User: The target is a bacterial winged helix-turn-helix transcriptional regulator.

Target sequence: MSEKSIIGDKRLFYKFNISQRVLLKHVNREMTKKLGVPAIHTAALFYLLEHDGCLSKDLSQVLFQNKSATTTLVERMIKNGLISKTSSATDGRASHIFLTDKGHDIGERARPLVNDFNDELLEHFTTAELEVIHRFLDTIIEKYS

Starting minibinder: PTEEEFYDLLSKAKKLQTDIYHDGNVSEEKYDELDELYDQTYEAAEELGFNMAAVVAELNKMFRAFLYLFSN

The two are predicted to dock like this:
Amino acid sequence: MSEKSIIGDKRLFYKFNISQRVLLKHVNREMTKKLGVPAIHTAALFYLLEHDGCLSKDLSQVLFQNKSATTTLVERMIKNGLISKTSSATDGRASHIFLTDKGHDIGERARPLVNDFNDELLEHFTTAELEVIHRFLDTIIEKYS
Amino acid sequence: PTEEEFYDLLSKAKKLQTDIYHDGNVSEEKYDELDELYDQTYEAAEELGFNMAAVVAELNKMFRAFLYLFSN
Repeated sequence: MSEKSIIGDKRLFYKFNISQRVLLKHVNREMTKKLGVPAIHTAALFYLLEHDGCLSKDLSQVLFQNKSATTTLVERMIKNGLISKTSSATDGRASHIFLTDKGHDIGERARPLVNDFNDELLEHFTTAELEVIHRFLDTIIEKYS
Repeated sequence: PTEEEFYDLLSKAKKLQTDIYHDGNVSEEKYDELDELYDQTYEAAEELGFNMAAVVAELNKMFRAFLYLFSN
């Protein structure tokens, strides 16, 4: 195997693309089935478990969503009873986002599901093999941006 | 395929991605439809000689929101 056969291969590129789609499809399907919420709500809940009372713009930044998408996400999560929103008394344009009891419960129930997904991915690999996989992916990111 | 056809396919894929993953309107039929749109979009991009990494990045923008799921 040549020193360049693992980089730039068209078949490898498609494997990256397919793997991402398959993993996120599986995660979204399982979160919807088991928790009744889509995975993007779960991602927001994970942030809020550690940053309760954050600004809506903080969610926008962490989730790579523009202002419009964040507003829609927050509205849907409020309707689903997961969060509440308040306006800042000193800055009427700032909104603070808080977990409800339901949001906290669903966020905590999601943790073992995510751990199970990670365990399923990793259980067939040694630490040394995972280090090689990480180095491989990091090399691609650095070289082919 | 024309550039217009490619951008139409890309737009449809992005809209269906949002419907499924952001809005939570999940069904096996919608997942299958999106998979078909991905295949058609990538095929059109490849035939037109577009930068495939840029096409993948554009479609994957939404999925960056899920990175926080896996940060412990």

Expert: All structures and binding outcomes here are computer predictions, not measurements.

User: What does Y21S/F70R do to the binder in the first round?

Expert: Binder Tyr21, in helix 1, rests against target Lys25 and Asn28, while Phe70, in helix 3, touches target Val114. The pair is predicted to impair binding severely, so the starting design remains the baseline. The variant has no reliable placement on the target. Losing two aromatic contacts may be responsible, but their effects cannot be separated.

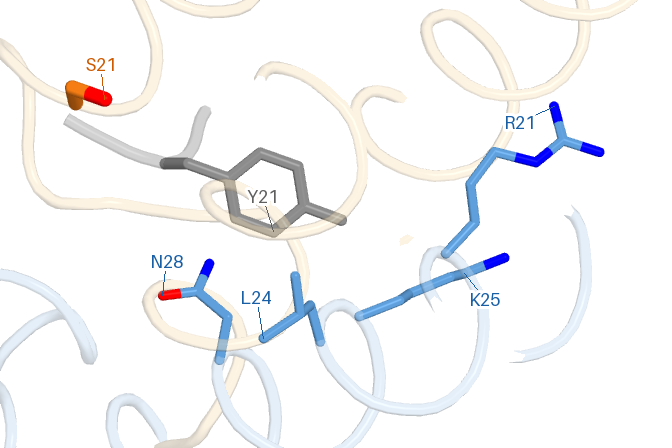
Y21S overlaid on the earlier pose, with the old side chain gray, the new one orange, and target residues including Lys25 and Asn28 blue. Dashes in these pictures mark polar contacts in a single prediction; a bond that most other predictions lack is treated as absent in the text.

User: What about Y31F/D35S?

Expert: Both sit in binder helix 2. Tyr31 lies against target Lys25 and Arg29 and hydrogen-bonds to Asn28, while Asp35 forms a salt bridge with target Lys25. The predicted effect is strongly negative, and the bound arrangement becomes uncertain. Removing both a hydroxyl and a negative charge probably leaves a poor match for this polar, basic surface.

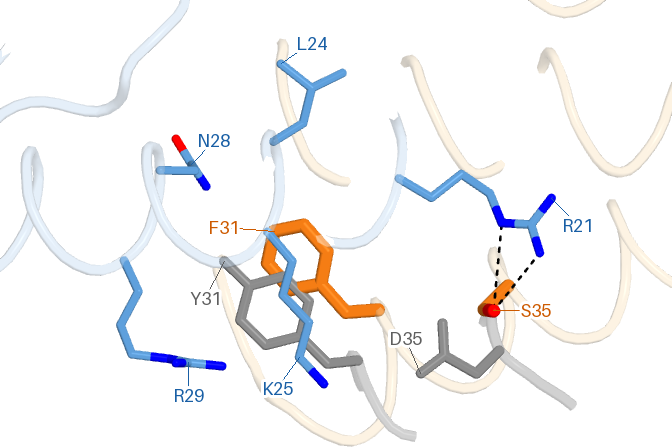
Y31F/D35S beside target Lys25, Asn28 and Arg29.

User: How does L67I fare?

Expert: Leu67, in binder helix 3, only grazes target Phe64. Predicted binding is essentially unchanged, and the baseline keeps leucine. Isoleucine makes no persistent contact, suggesting that little depends on that light touch.

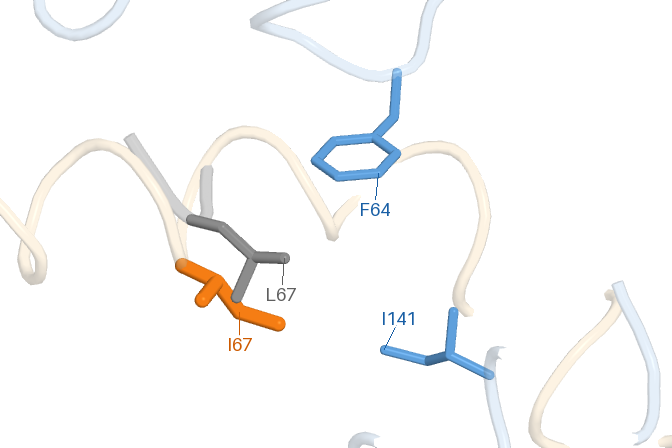
L67I with target Phe64 and Ile141.

User: And D35K on its own?

Expert: This replaces the binder aspartate paired with target Lys25. It is predicted to impair binding greatly, leaving no dependable pose. The likely cause is charge reversal, which would put a positive side chain beside target Lys25 and Arg21 and turn attraction into repulsion.

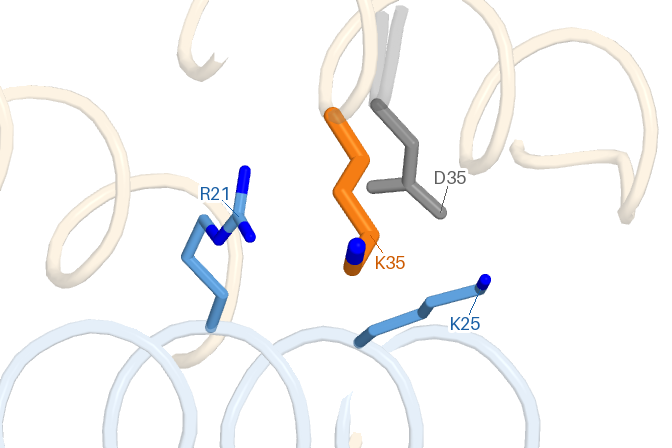
D35K overlaid on the earlier pose, near target Arg21 and Lys25.

User: What happens with Y21L?

Expert: The binder's Tyr21 ring lies along target Lys25 and Asn28. The predicted effect is negative, so tyrosine stays. Leucine contacts the hydrophobic target residues Leu24 and Ile40 instead, and binder His22 trades a hydrogen bond to the backbone of target Ala69 for one between its own backbone and target Arg76. A branched aliphatic chain seems unable to cover the surface that the ring does.

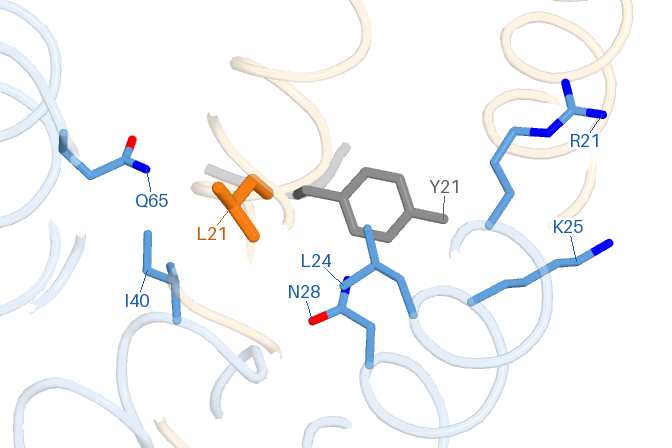
Y21L among target Leu24, Lys25, Asn28 and Ile40.

User: What does Y68M do?

Expert: Tyr68, in binder helix 3, sits against target Phe46, Tyr47 and Val62. The predicted effect is about neutral, and the substitution is not kept. Methionine retains target Tyr47 and Val62 and touches Ala43 in place of Phe46. A flexible nonpolar chain can apparently stand in for the ring here.

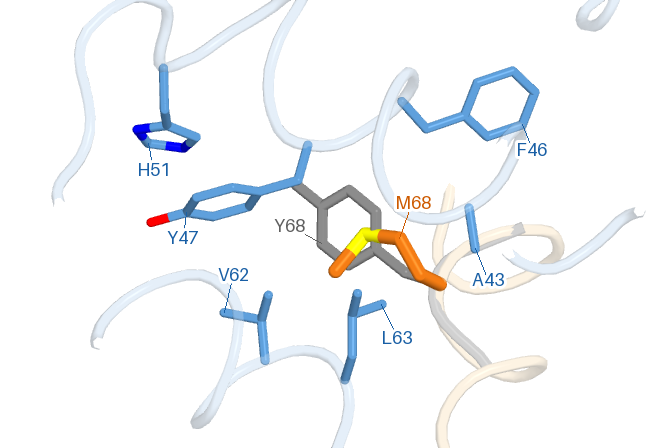
Y68M with target Ala43, Phe46, Tyr47 and Val62.

User: How about M52L/L69F?

Expert: In binder helix 3, Met52 has no lasting target contact, while Leu69 touches target Thr42, Ala43 and Phe46. The pair is predicted to improve binding and becomes the baseline. Phe69 keeps those partners and also reaches target Val27, Met31 and Val114, though binder Phe70 gives up Val114. Leu52 stays off the interface, so fuller filling of a hydrophobic pocket by Phe69 is a plausible explanation, although this round does not isolate it.

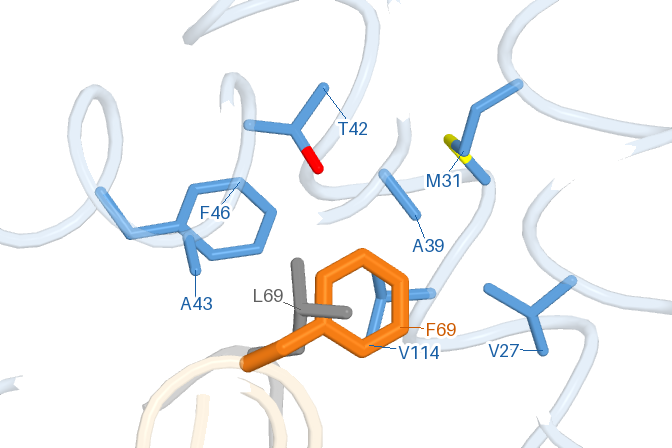
L69F among target Val27, Met31, Thr42, Ala43, Phe46 and Val114.

User: What does A65G do to that baseline?

Expert: Binder Ala65, in helix 3, touches target Ile40, Leu63 and Gln65, and shares a backbone hydrogen bond with Leu63. Glycine is predicted to impair binding. The hydrogen bond survives, but the packing goes with the methyl group. That loss, perhaps together with glycine's greater flexibility in a helix, probably explains the cost.

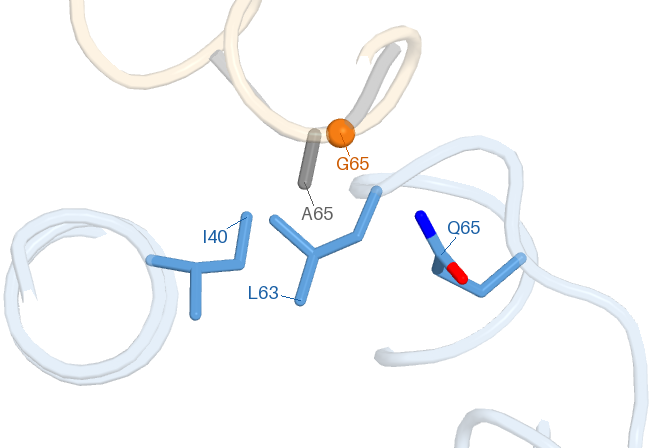
A65G beside target Ile40, Leu63 and Gln65.

User: And M62V?

Expert: Met62, in binder helix 3, hydrogen-bonds through its backbone to target Gln65. Here the predicted effect is negative. Valine holds no stable contact, and binder His22 and Val56 lose contacts farther away. Since the original bond uses the backbone, the cause may be indirect: a beta-branched residue suits a helix less well and could shift how it sits.

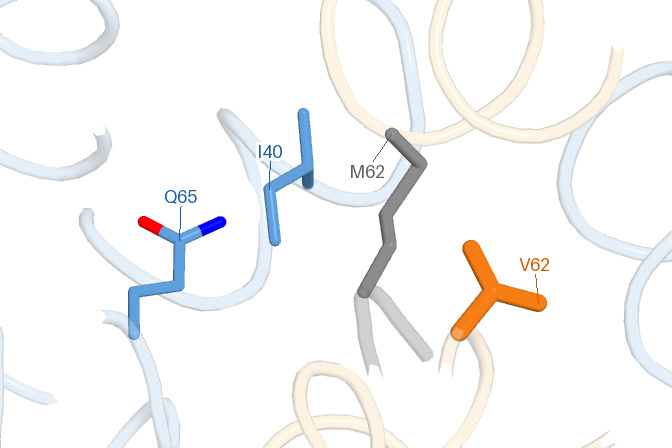
M62V near target Ile40 and Gln65.

User: What comes of Y21T/D35L?

Expert: Binder Tyr21 still leans on target Lys25 and Asn28, and in this baseline Asp35 pairs with both target Arg21 and Lys25. The predicted effect is large and negative, with no trustworthy pose to inspect. Losing the ring and the acid could each contribute, in line with the single substitutions at these positions.

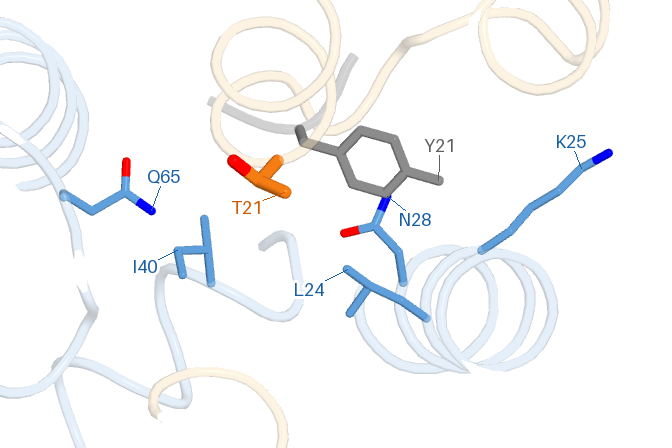
Y21T with target Leu24, Lys25 and Asn28.

User: How does F66H/L67V turn out?

Expert: In binder helix 3, Phe66 nestles against target Leu24, Ala39 and Ile40, and Leu67 now rests on target Phe64. Together the substitutions are predicted to impair binding. His66 keeps the same neighbours, while Val67 only brushes target Phe64. The more polar histidine may suit this greasy patch poorly, but valine's shorter reach could also matter.

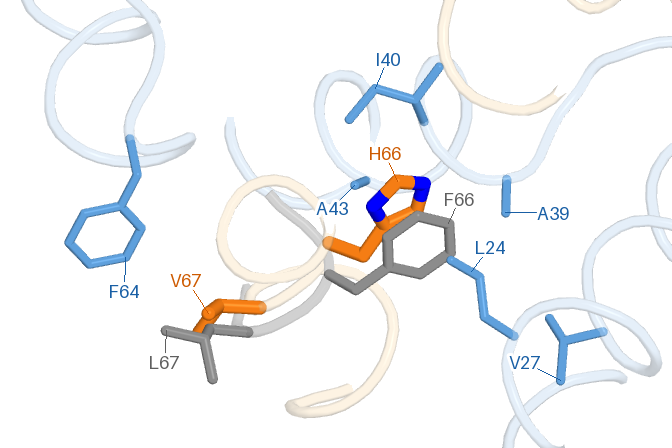
F66H/L67V with target Leu24, Ala39, Ile40 and Phe64.

User: What about D23M/F69L?

Expert: Asp23, in a binder loop, forms a salt bridge with target Arg76, and Phe69 occupies the hydrophobic pocket. The predicted effect is negative. Met23 touches target Thr72 and Arg76 and bonds to Arg76 through its backbone, but offers no charge. Leu69 no longer reaches target Val27 or Met31. This fits a preference for the larger ring, though the lost salt bridge may share the blame.

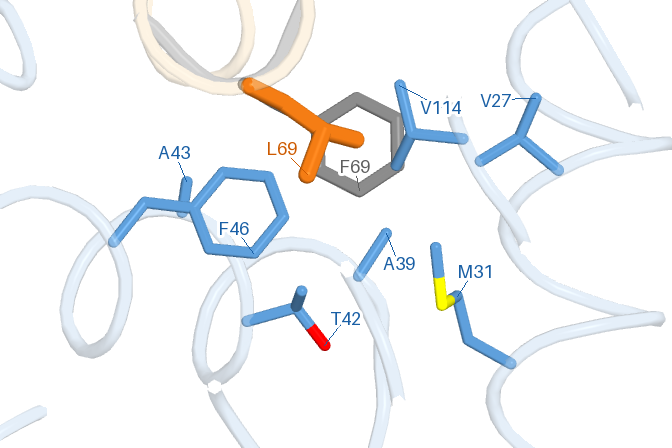
F69L among target Val27, Met31, Phe46 and Val114.

User: What is the effect of M62F/F70L?

Expert: Binder Met62 has its backbone bond to target Gln65, and Phe70 now lies against target Leu23, Leu24, Val27 and Phe117. This combination is predicted to impair binding. Phe62 leans on target Ile40 and Gln65 without that bond. Leu70 keeps only target Phe117 and adds a backbone hydrogen bond to Asn118. The new contacts apparently fail to make up for the old, and either substitution could be responsible.

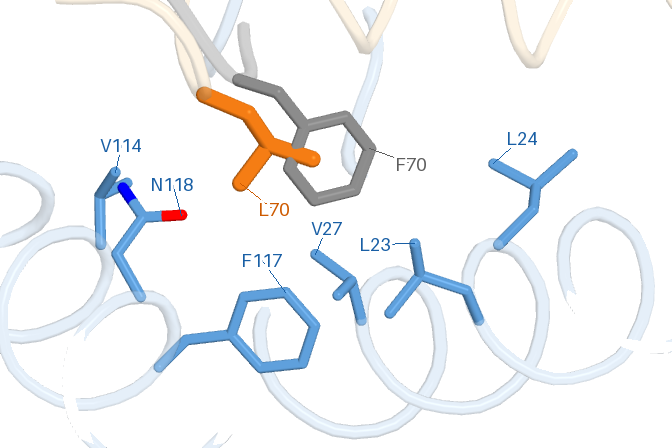
F70L near target Leu23, Leu24, Val27, Phe117 and Asn118.

User: And F70Y alone?

Expert: This adds a hydroxyl to the binder ring that touches target Leu23, Leu24, Val27 and Phe117. Its predicted effect is negative, so Phe70 stays. Tyrosine merely skims the target leucines and valine and loses Phe117. The hydroxyl probably costs too much to bury here without a partner, or simply does not fit.

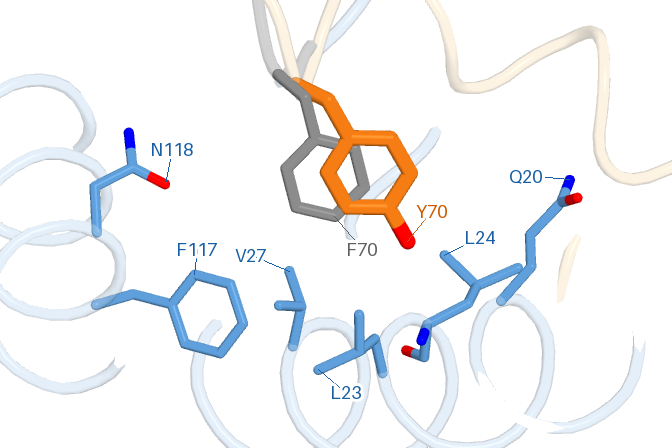
F70Y with target Leu23, Leu24, Val27 and Phe117.

User: What does A65P do?

Expert: Binder Ala65 contacts target Ile40, Leu63 and Gln65, with the backbone bond to Leu63. Proline is predicted to improve binding and joins the baseline. It keeps the packing against target Ile40 and Leu63 but loses the hydrogen bond. Glycine does the reverse, so nonpolar packing and perhaps backbone rigidity seem to matter more than that bond. Elsewhere, binder Asp19 takes over from Asp23 in pairing with target Arg76, and binder His22 now bonds to target His41 through its side chain.

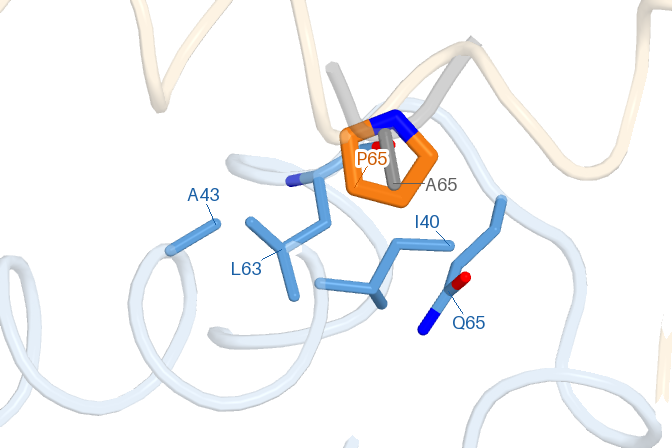
A65P beside target Ile40, Leu63 and Gln65.

User: How about G24W/D35Q?

Expert: Gly24, in the binder loop, lightly touches target Thr32, Gly36, Val37 and Pro38, while Asp35 pairs with target Lys25. The predicted effect is negative. Trp24 spreads over target Gly36, Val37, Pro38, Asn80 and Leu82, but Gln35 finds no consistent partner. The lost salt bridge may outweigh the added surface, although the tryptophan could carry a cost of its own.

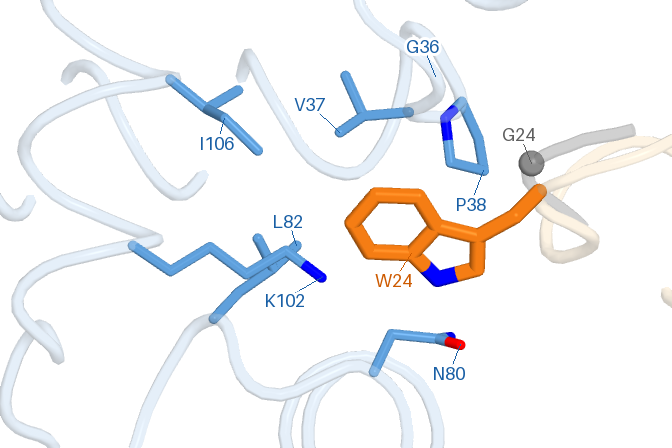
G24W with target Gly36, Val37, Pro38, Asn80 and Leu82.

User: What happens with Y31F/L52R?

Expert: Binder Tyr31 contacts target Lys25 and Arg29 and hydrogen-bonds to Asn28, whereas Leu52 has no regular partner. The pair is predicted to impair binding sharply. Phe31 retains only target Lys25, Arg52 just reaches target Tyr14, and binder Asp19 and His22 lose their links to target Arg76. Both rounds containing Y31F fare badly, which suggests that the hydroxyl matters, but neither tests it alone.

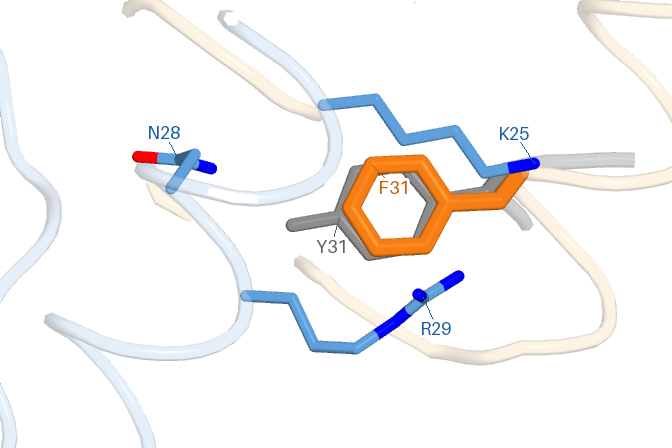
Y31F beside target Lys25, Asn28 and Arg29.

User: And D23E/F66Y?

Expert: Binder Asp23 now only skirts target Thr32 and Pro38, while Phe66 sits against target Leu24, Val27, Ala39 and Ile40. The predicted effect is positive, and both substitutions enter the baseline. Glu23 remains just as peripheral. Tyr66 keeps the ring's contacts and adds a hydrogen bond to the backbone of target Leu24. Unlike the hydroxyl at binder position 70, this one finds a partner, which may explain the gain, though a contribution from Glu23 cannot be excluded.

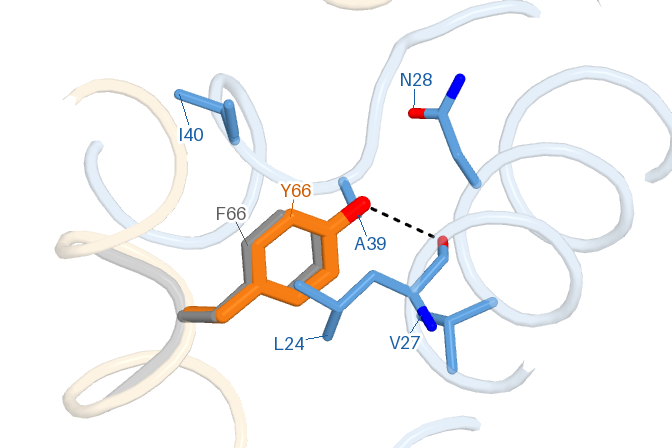
F66Y among target Leu24, Val27, Ala39 and Ile40.

User: What does V26E/Y66F do?

Expert: Val26, in the binder loop, has no sustained contact in this baseline, and Tyr66 makes that bond to target Leu24. The pair is predicted to impair binding heavily and is dropped. Glu26 touches target Thr32, while Phe66 loses the hydrogen bond and target Val27. Contacts around target His41 and Arg76 also rearrange. Earlier baselines accommodate Phe66, so the missing hydroxyl may be only part of the cause, with the new loop charge also contributing.

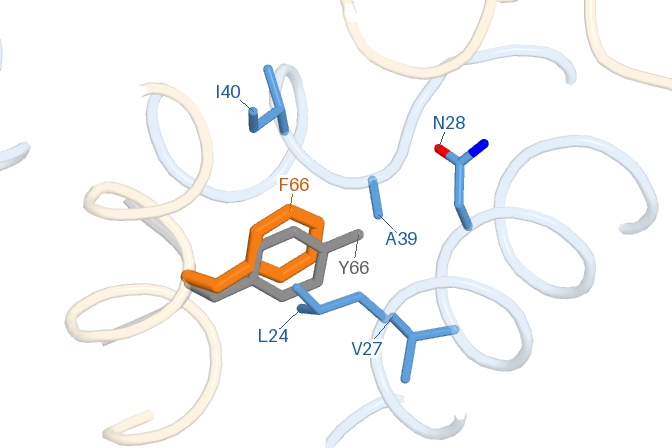
Y66F with target Leu24, Val27, Ala39 and Ile40.

User: Which design comes out best overall?

Expert: It carries D23E/M52L/A65P/F66Y/L69F. Its predicted binding is far better than the starting design's, and its interface is modelled with confidence.

Final sequence: PTEEEFYDLLSKAKKLQTDIYHEGNVSEEKYDELDELYDQTYEAAEELGFNLAAVVAELNKMFRPYLYFFSN

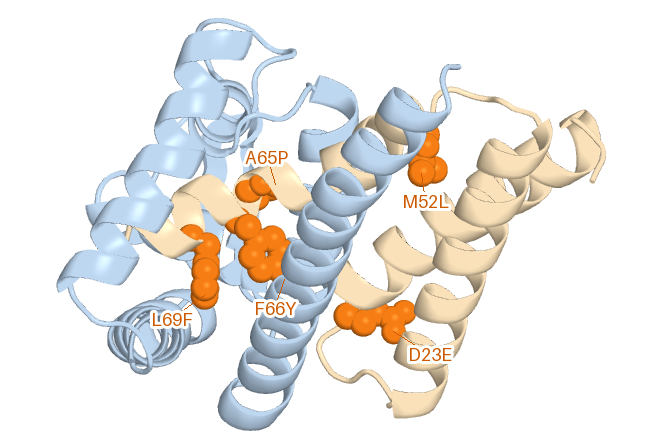
The final complex, with the target pale blue, the binder pale orange, and side chains that differ from the start as orange spheres.

User: What does this target want from a binder?

Expert: The predictions favor a hydrophobic anchor on binder helix 3. That means phenylalanine at 69 for the pocket around target Val27, Met31 and Phe46, and another at 70 against target Leu23 and Val27. Tyrosine at 66 combines packing with a bond to the backbone of target Leu24, and proline at 65 suits target Ile40 and Leu63. The preferences at 66 and 69 rest on paired substitutions. Positions 67 and 68 appear more forgiving, accepting isoleucine and methionine respectively in the starting design.

They also favor acids and tyrosines facing the target's basic surface. Binder Asp35 pairs with target Lys25, and binder Asp19, Glu28, Asp39 and Glu46 meet target Arg76, Arg29, Arg21 and Lys10 respectively. Binder Tyr21 and Tyr31 cover target Lys25 and Asn28, while binder His22 bonds to target His41.

On the binder, the predictions argue against removing or reversing the charge at 35, giving up the tyrosines at 21 and 31, or placing glycine at 65 or valine at 62. Within the hydrophobic anchor, they favor a polar group only where it has a hydrogen-bond partner.